# Replacements in an antibody Fv against an ANTAR domain-containing protein

The target was an ANTAR domain-containing protein from Pseudonocardiaceae.

Target sequence: MTAHEDIRDPSVERDQLRRAMETLPVIEQAKGMLMVLRGWSAEQAFAALKSISQHTNVKLHDVATVIVASGSHVEPPLPDPEAVRAVLDETRRSVLGSSFGE

Starting Fv, numbered sequentially along each chain: VH: EVQLQQSGPDLVKPGASVKISCKTSGYTFTDYAMHWVKQSHGKSLEWIGGIYPKNGETSYNQKFKDKATMTVDKSSSTGYMELRSLTSEDSAVYYCTRVRKPGKSSYILAYWGQGTLVTVSS VL: DIQMTQTTSSLSASLGDRVTITCSASQGIFGFLNWYQQKPDGTVKLLIYYKKMLASGVPSRFSGSGSGTDYSLTISNLEPEDIATYYCQQGYSTSLTFGGGTKLEIK

Modelled complex:
Amino acid sequence: MTAHEDIRDPSVERDQLRRAMETLPVIEQAKGMLMVLRGWSAEQAFAALKSISQHTNVKLHDVATVIVASGSHVEPPLPDPEAVRAVLDETRRSVLGSSFGE
Amino acid sequence: EVQLQQSGPDLVKPGASVKISCKTSGYTFTDYAMHWVKQSHGKSLEWIGGIYPKNGETSYNQKFKDKATMTVDKSSSTGYMELRSLTSEDSAVYYCTRVRKPGKSSYILAYWGQGTLVTVSS
Amino acid sequence: DIQMTQTTSSLSASLGDRVTITCSASQGIFGFLNWYQQKPDGTVKLLIYYKKMLASGVPSRFSGSGSGTDYSLTISNLEPEDIATYYCQQGYSTSLTFGGGTKLEIK
């Protein structure tokens, strides 16, 4: 019994790699978008995502999902429109420098 | 049952100010954002802004930020909107609204007051 | 700001008709589209939120659809109480905006 059964068959390895790439953590995708948008380091981008999650009380994965969808001009696949709006508002305020009323 | 009861109609002179009240009942006032909407005669609805009563945080339509001031009185569960330096362009019906879900960032206006007519005339 | 356009300002239909009211945005709003009904006495209520979700107490003859910039409200079996003006509203941007309204009348 080994932790190596994933490598025994090349087609299984290809499928696992494809699934990992297709499911690349949405958090890493969101970090990348923020890094390009703001010229931030990966650490700064991740800190911004965590801050948005904390201020909105929305799970980090869901925050990242909203940001990636918005940056890709795709409707977010999340079921809670108020949570999606909260993430968008906080992202505009903290990342894009938009101000809401004082 | 959620209710938003607005103050009655006002007839005011140009240059004056008016303060519209929105007394609420049937829900926890501090948990839900309140928004204000203007409807001029023969014209569409315009969003003025929103206020989150829990902490007083506001967001204004840029068009109205120098015209309107939103406040709340948590002890009476009442929101207020003051319009200053009134002109004929401010003659309209004004609505207060409550969002569908708790929080400050909601945009779905689930409950509406009956409206307050403001008429600005010399 | 995102401009919301309802090109039909007034619409006449017969009882029992299927009526569709359209609304378009000047840019994609990603389903952040609500519909409101304003009765002749000025009473306003939420009908549809997030393009297709029925608000509490709204009859199932009302439905919403759309994506991107183009959205619609459909009344599948027009009834007398449906005489009203219908407004769309986007909530994607920081500033909420409304369409110009479509007044529905019974022939």
């Amino acid at each position: 019994m080994t932790a190596h059964e994933d490598i025994r068959d090349p087609s299984v390895e290809r499928d696992q790699l494809r699934r990992a790439m297709e499911t690349l953590p949405v958090i890493e995708q969101a970090k990348g978008m923020l890094m390009v948008l703001r010229g931030w380091s990966a650490e700064q981008a991740f800190a911004a995502l965590k801050s948005i999650s904390q201020h909105t009380n929305v799970k980090l994965h869901d925050v990242a999902t909203v940001i990636v969808a918005s940056g890709s001009h795709v409707e977010p696949p999340l079921p809670d429109p108020e949570a999606v709006r909260a993430v968008l508002d906080e992202t505009r305020r903290s990342v894009l420098g938009s101000s809401f009323g004082e | 049952e959620v209710q938003l009861q607005q103050s009655g109609p006002d007839l005011v002179k140009p240059g004056a100010s008016v303060k519209i009240s929105c007394k609420t009942s049937g829900y926890t006032f501090t948990d839900y954002a309140m928004h204000w909407v203007k409807q001029s005669h023969g014209k569409s609805l315009e969003w003025i802004g929103g206020i989150y009563p829990k902490n007083g945080e506001t967001s204004y339509n840029q068009k109205f930020k120098d015209k309107a001031t939103m406040t709340v009185d948590k002890s009476s569960s009442t929101g207020y909107m003051e319009l200053r330096s009134l002109t004929s362009e401010d003659s309209a019906v004004y609505y207060c609204t409550r969002v569908r879900k708790p929080g400050k960032s909601s945009y779905i206006l689930a409950y509406w007051g009956q409206g307050t007519l403001v008429t600005v005339s010399s | 700001d995102i401009q919301m356009t309802q090109t039909t300002s007034s619409l006449s239909a017969s009882l029992g008709d299927r009526v569709t009211i359209t609304c378009s945005a000047s840019q994609g709003i990603f389903g952040f589209l609500n519909w409101y009904q304003q009765k002749p006495d000025g009473t306003v209520k939420l009908l549809i939120y997030y393009k297709k979700m029925l608000a509490s107490g709204v009859p199932s003859r009302f439905s919403g659809s759309g994506s991107g910039t183009d959205y619609s409200l459909t009344i599948s079996n027009l009834e007398p109480e449906d005489i009203a003006t219908y407004y769309c509203q986007q909530g994607y941007s920081t500033s909420l905006t409304f369409g110009g309204g479509t007044k529905l009348e019974i022939k």

All structures and effects on binding came from computation rather than experiment.

## Step 1: light-chain Phe30→Tyr

Light-chain Phe30, in CDR-L1, lay against target His73, Val74 and Glu75. Replacing it with tyrosine left predicted affinity about level, and the parent sequence was kept. Tyrosine met the same three loop residues, so its hydroxyl apparently added little.

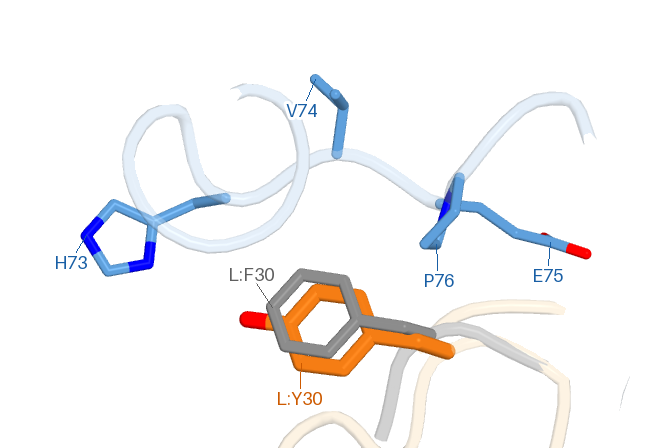
Light-chain Phe30→Tyr, with the old side chain gray, the new one orange, and target His73, Val74, Glu75 and Pro76 blue. The close-ups each come from a single predicted structure, whose polar contacts are dashed; a bond that most other predictions lack is treated as absent in the text.

## Step 2: light-chain Tyr92→Thr

In CDR-L3, light-chain Tyr92 hydrogen-bonded to target Ser70, rested on target Leu88 and bonded through its backbone to target Arg92. With threonine there, the modelled interface deteriorated, and the replacement was dropped. The variant could not be placed reliably on the target, leaving the structural cause unknown.

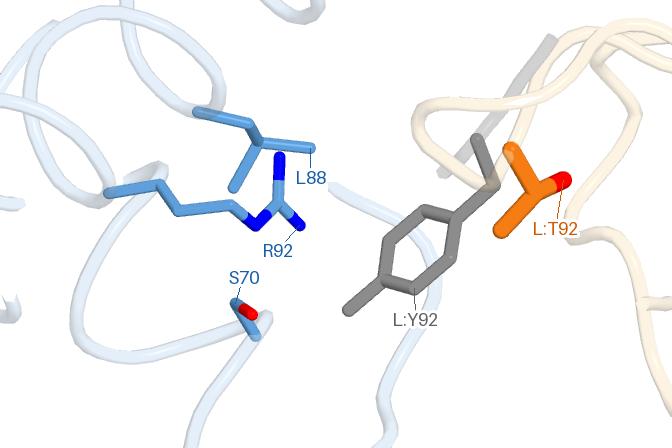
Light-chain Tyr92→Thr with target Ser70, Leu88 and Arg92.

## Step 3: light-chain Phe30→Ile

Isoleucine replaced the light-chain Phe30 ring that contacted target His73, Val74 and Glu75. Predicted affinity hardly moved, so phenylalanine stayed. Isoleucine retained only the contact with target His73, suggesting that the other two were dispensable.

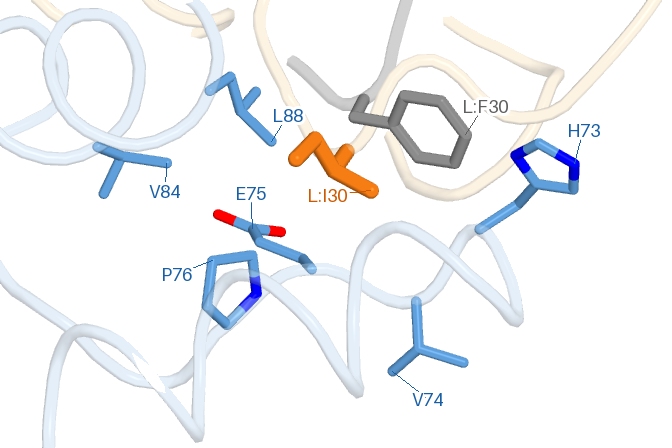
Light-chain Phe30→Ile with target His73 to Pro76, Val84 and Leu88.

## Step 4: light-chain Gly28→Gln + Ser93→Gly

Light-chain Gly28 in CDR-L1 had no consistent target partner, while light-chain Ser93 in CDR-L3 hydrogen-bonded through its backbone to target Arg85. Predicted affinity rose with the two replacements, and both entered the parent sequence.

The glutamine grazed target His73, and the glycine preserved the bond to target Arg85. Light-chain Thr94 gained a backbone bond to that arginine, while light-chain Phe32 lost contact with target Leu88. Glycine's flexibility may have helped the loop fit around the arginine, but neither replacement was tested alone.

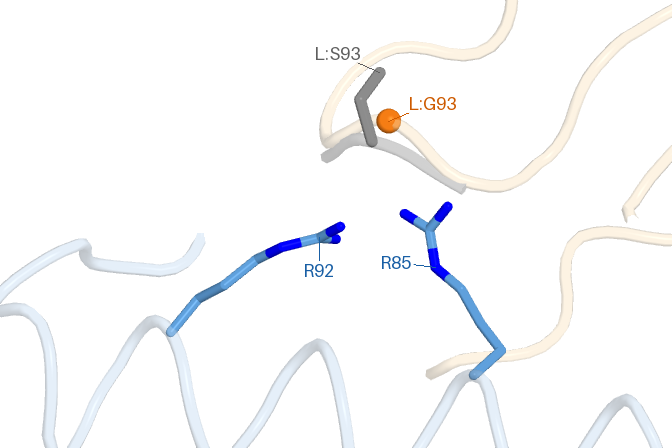
Light-chain Ser93→Gly with target Arg85 and Arg92.

## Step 5: light-chain Phe32→Leu

Light-chain Phe32 in CDR-L1 sat against target Val84 and Arg85. Leucine was predicted to boost binding and was carried forward.

Of those two contacts, it kept target Val84. Light-chain Gln28 gained a hydrogen bond to the target His73 backbone, light-chain Phe30 reached target Ser70, and heavy-chain Ile108 shifted from target Glu82 to Pro81. The smaller hydrophobic side chain probably let neighbouring loops settle better against the target.

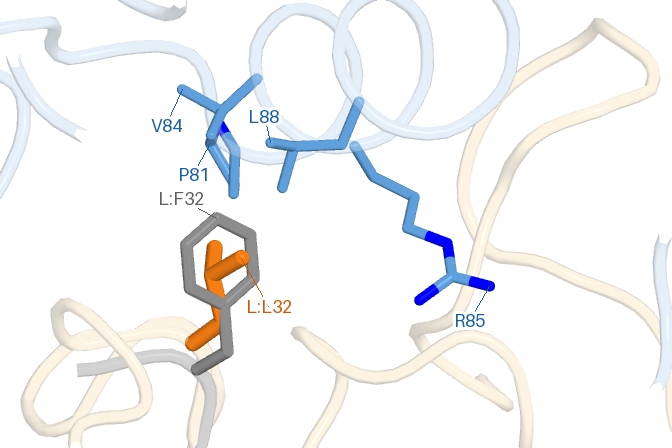
Light-chain Phe32→Leu with target Pro81, Val84, Arg85 and Leu88.

## Step 6: light-chain Tyr92→Arg + Gly93→Tyr

Light-chain Tyr92 engaged target Ser70, Arg85, Leu88 and Arg92, and the light-chain Gly93 backbone bonded to target Arg85. When they became arginine and tyrosine, predicted affinity fell, and the pair was discarded.

The new arginine only brushed target Arg85 and Leu88, and the new tyrosine lay on target Arg92. Light-chain Thr94 exchanged its bond to target Arg85 for one to target Asp89, while heavy-chain Ser105 and light-chain Gln28 lost their hydrogen bonds. Positive charge near the target's arginines, the loss of glycine, or both could have been responsible.

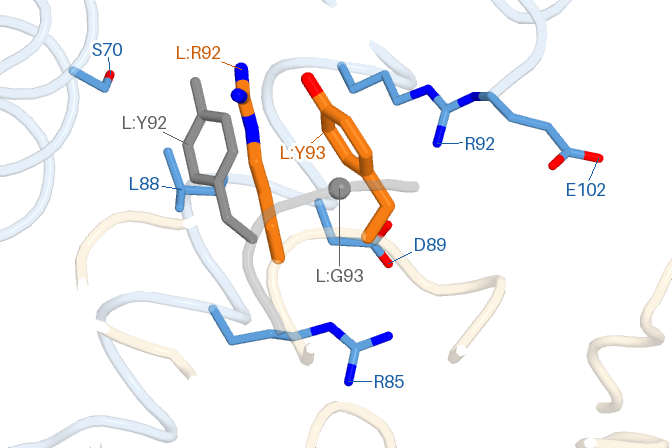
Light-chain Tyr92→Arg + Gly93→Tyr with target Ser70, Arg85, Leu88, Asp89 and Arg92.

## Step 7: heavy-chain Ile108→Val

Heavy-chain Ile108 in CDR-H3, which rested on target Pro81, was shortened to valine. Predicted affinity decreased, and isoleucine was retained. Valine lost the proline contact and only skimmed target Glu82, so isoleucine's extra carbon probably supplied useful nonpolar packing.

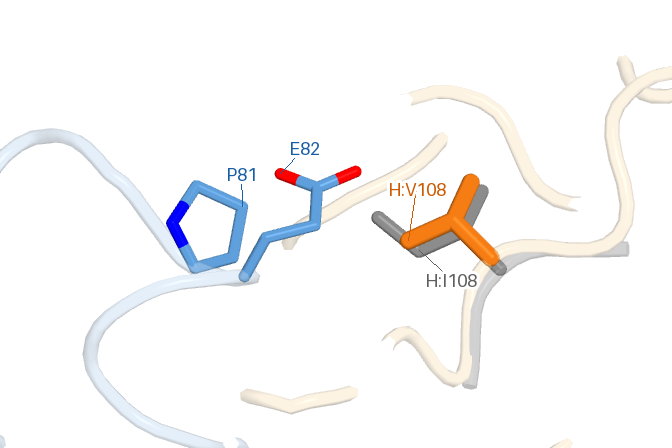
Heavy-chain Ile108→Val with target Pro81 and Glu82.

## Step 8: heavy-chain Ser105→Tyr + light-chain Ser95→Ile

Heavy-chain Ser105 in CDR-H3 touched target Ala86 and hydrogen-bonded to target Asp89; light-chain Ser95 in CDR-L3 made no lasting contact. The two replacements left the modelled interface about as good as before and were not adopted.

Tyrosine lay against target Thr56, Ala86 and Asp89 and bonded to target Glu90 instead, while isoleucine found no steady partner. Gains and losses may have cancelled.

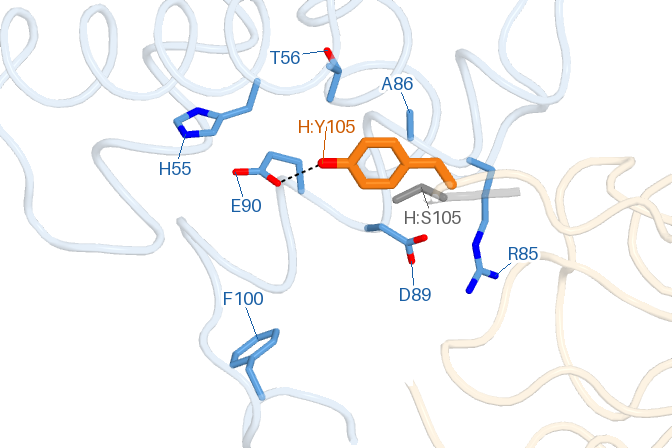
Heavy-chain Ser105→Tyr with target Thr56, Ala86, Asp89 and Glu90.

## Step 9: light-chain Tyr50→Arg

In CDR-L2, light-chain Tyr50 hydrogen-bonded to the target Leu78 backbone and lay across target Pro79 and Pro81. Arginine was predicted to diminish binding, so the parent sequence stood.

Arginine formed a salt bridge with target Glu75 and bonded to the backbones of target Pro76 and Leu78, but lost target Pro79. The added polar contacts, which carry a cost in shedding water, perhaps could not make up for an aromatic ring against two prolines.

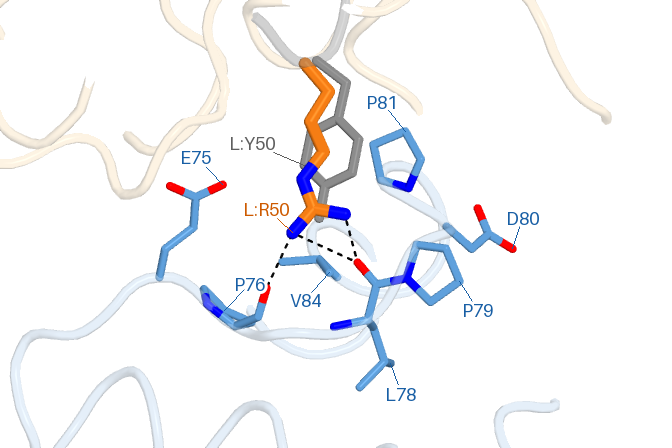
Light-chain Tyr50→Arg with target Glu75, Pro76, Leu78, Pro79 and Pro81.

## Step 10: light-chain Phe30→Leu

Light-chain Phe30 now contacted target Ser70 and the target loop from His73 to Pro76. With leucine in its place the modelled interface improved, and this variant became the parent sequence.

Leucine touched only target Ser70 and Pro76, while light-chain Gln28 gained packing against target His73. Its shape may have suited this spot and left room for the glutamine. Tyrosine and isoleucine had been neutral in an earlier parent sequence, so the surrounding replacements may also have mattered.

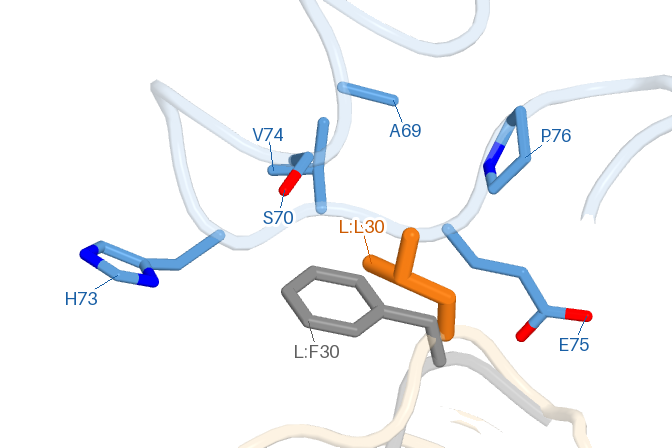
Light-chain Phe30→Leu with target Ala69, Ser70 and His73 to Pro76.

## Step 11: light-chain Thr94→Ser

Serine replaced light-chain Thr94, a CDR-L3 residue whose backbone bonded to target Arg85. Predicted affinity held steady, and threonine remained. Serine kept that bond and added others to target Ser98 and Glu102. These residues lie at the target's possibly mobile C-terminal end, where bonds may be worth little.

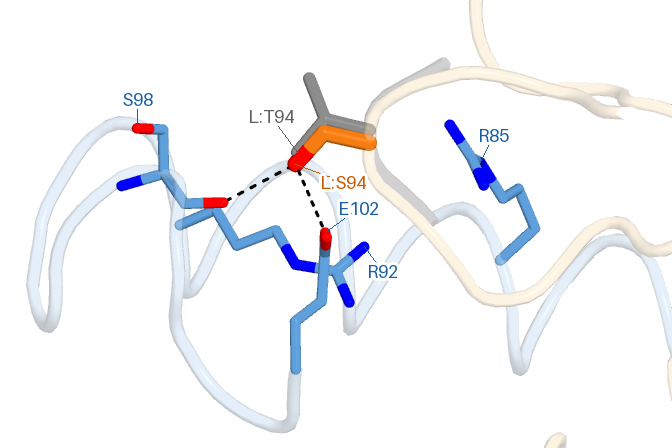
Light-chain Thr94→Ser with target Arg85, Arg92, Ser98 and Glu102.

## Step 12: light-chain Tyr92→Trp

Light-chain Tyr92, in contact with target Ser70, Leu88 and Arg92, was enlarged to tryptophan. The modelled interface deteriorated, and the replacement was rejected.

Tryptophan still touched all three, but hydrogen-bonded to the target Gly101 backbone in place of target Ser70. Light-chain Leu32 also lost contact with target Pro81, suggesting that the larger ring disturbed nearby packing.

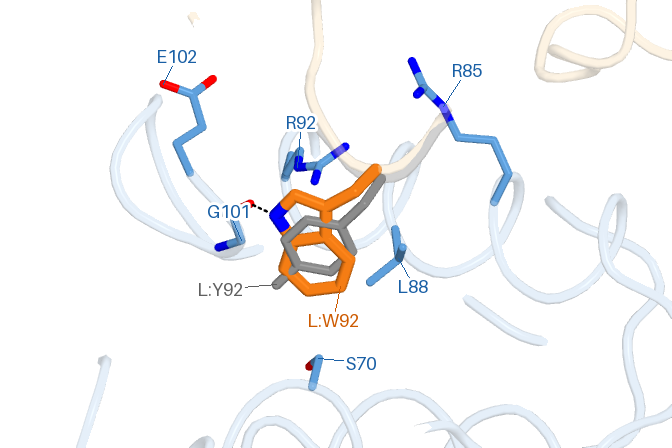
Light-chain Tyr92→Trp with target Ser70, Leu88, Arg92 and Gly101.

## Step 13: light-chain Thr94→Gln

Light-chain Thr94, with its backbone bond to target Arg85, was changed to glutamine. No appreciable change in predicted affinity followed, and the parent sequence was kept. Glutamine made the same bond, consistent with a contact that did not require threonine's side chain.

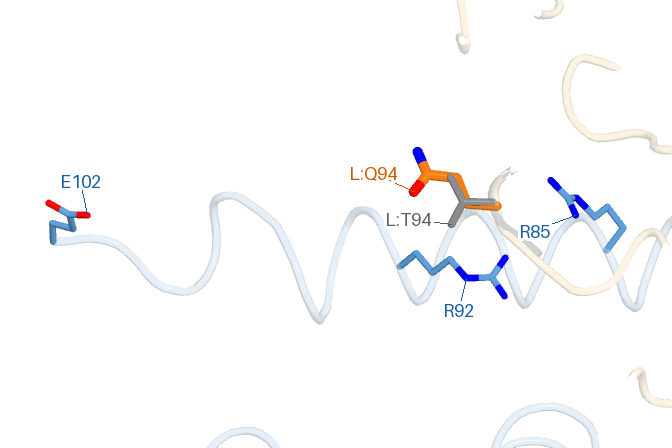
Light-chain Thr94→Gln with target Arg85, Arg92 and Glu102.

## Step 14: heavy-chain Tyr107→Arg

Heavy-chain Tyr107 in CDR-H3 leaned on target Pro81 and Arg85. Predicted affinity fell with arginine, which was not carried forward.

Arginine formed a salt bridge with target Asp89, but left the proline and brought positive charge close to target Arg85. Heavy-chain Ser105 and light-chain Thr94 lost their bonds to target Asp89 and Arg85, respectively. Repulsion and these losses probably outweighed the gains.

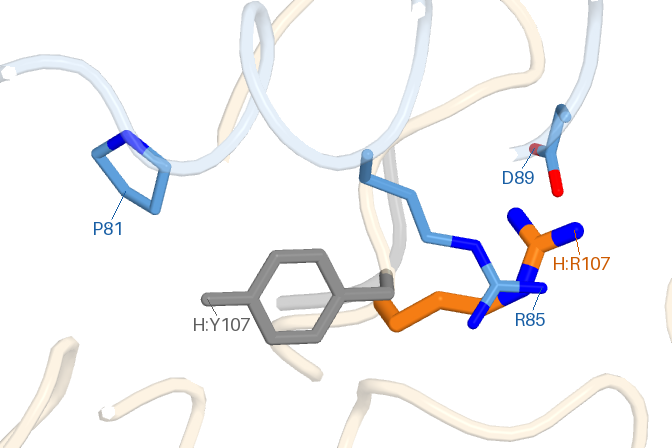
Heavy-chain Tyr107→Arg with target Pro81, Arg85 and Asp89.

## Step 15: light-chain Gly31→His + Thr94→Asp

Light-chain Gly31 in CDR-L1 made marginal contact with target Glu75, and the light-chain Thr94 backbone bonded to target Arg85. Together, the replacements were predicted to diminish binding, and neither was kept.

Histidine hydrogen-bonded to target Glu75, while aspartate kept the backbone bond but sat near the likewise negative target Asp89. The light chain also lost its bond to target His73 and some packing against target Pro79 and Pro81. Either crowding by histidine or repulsion by aspartate could explain the result.

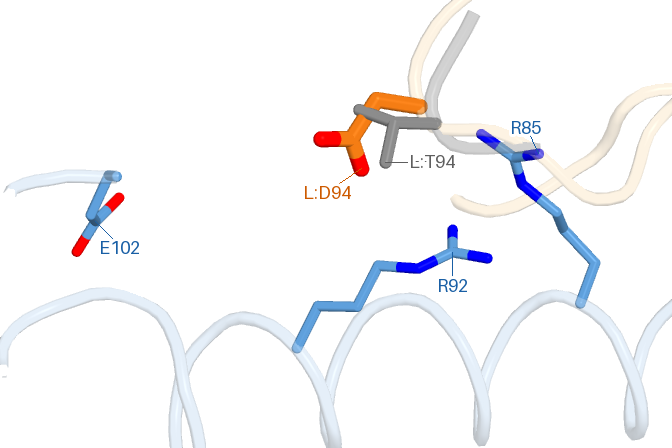
Light-chain Thr94→Asp with target Arg85, Arg92 and Glu102.

## Step 16: light-chain Tyr92→His

Histidine took the place of light-chain Tyr92 beside target Ser70, Leu88 and Arg92. Predicted affinity was essentially unchanged, so tyrosine stayed. Histidine preserved the contacts with target Leu88 and Arg92 but not the hydrogen bond to target Ser70, which therefore seemed nonessential.

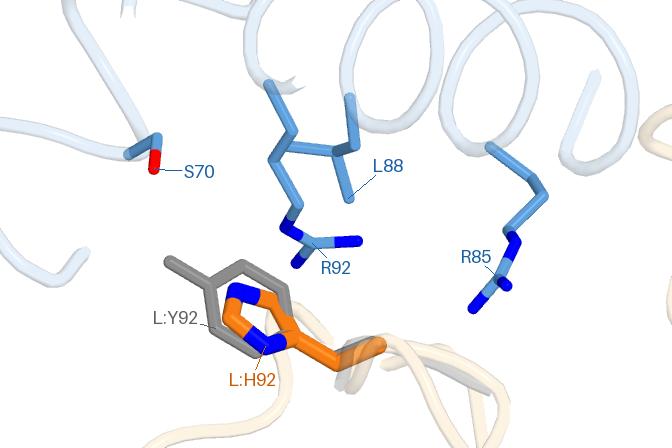
Light-chain Tyr92→His with target Ser70, Arg85, Leu88 and Arg92.

## Step 17: light-chain Tyr92→Lys

Light-chain Tyr92, still engaging target Ser70, Leu88 and Arg92, was replaced with lysine. The modelled interface was comparable, and the parent sequence was retained.

Lysine kept the backbone bond to target Arg92 and traded the other contacts for packing and a hydrogen bond at target Gly101, which may have compensated. Positive charge alone thus appeared tolerable here.

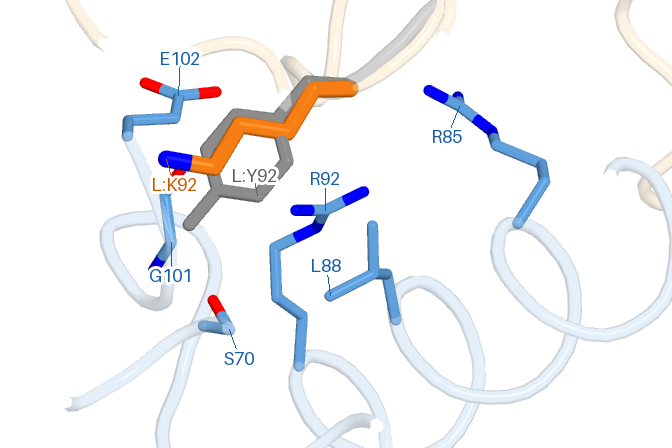
Light-chain Tyr92→Lys with target Ser70, Leu88, Arg92 and Gly101.

## The resulting design

The best design carried light-chain Gly28→Gln + Phe30→Leu + Phe32→Leu + Ser93→Gly, with the heavy chain unchanged. Its predicted affinity rose far above that of the starting Fv, and its interface was modelled with confidence.

Final sequence: VH: EVQLQQSGPDLVKPGASVKISCKTSGYTFTDYAMHWVKQSHGKSLEWIGGIYPKNGETSYNQKFKDKATMTVDKSSSTGYMELRSLTSEDSAVYYCTRVRKPGKSSYILAYWGQGTLVTVSS VL: DIQMTQTTSSLSASLGDRVTITCSASQQILGLLNWYQQKPDGTVKLLIYYKKMLASGVPSRFSGSGSGTDYSLTISNLEPEDIATYYCQQGYGTSLTFGGGTKLEIK

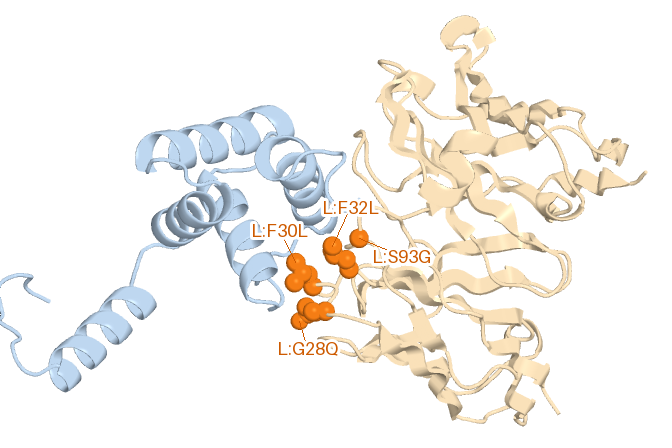
The final complex, with the target pale blue, the binder pale orange and the side chains that differ from the start as orange spheres.

## What the predictions favored for this target

In CDR-L1, the predictions favored leucine over phenylalanine at light-chain 30, against target Ser70 and Pro76, and at light-chain 32, against target Pro81 and Val84. Light-chain Gln28, beside target His73, and light-chain Gly93 were favored as a pair.

Target Pro81 was a hub for packing, also met by light-chain Tyr49 and Tyr50 and heavy-chain Tyr107 and Ile108. Tyrosine was preferred to arginine at light-chain 50 and heavy-chain 107, and isoleucine to valine at heavy-chain 108.

Target Arg85 was held by the backbones of light-chain Gly91, Gly93 and Thr94, the last of which could equally be serine or glutamine. Light-chain 92 accepted tyrosine, histidine or lysine. Heavy-chain Ser105 hydrogen-bonded to target Asp89. Salt bridges joined heavy-chain Arg100 to target Glu82, heavy-chain Lys101 to target Asp80, and light-chain Lys51 to target Glu75, although these three positions were never varied.

The predictions argued against short, branched threonine or bulky tryptophan at light-chain 92, and against the light-chain pairs Arg92 with Tyr93 and His31 with Asp94. More broadly, they favored preserving the packing around target Pro81 and the backbone bonds to target Arg85 over adding salt bridges at their expense.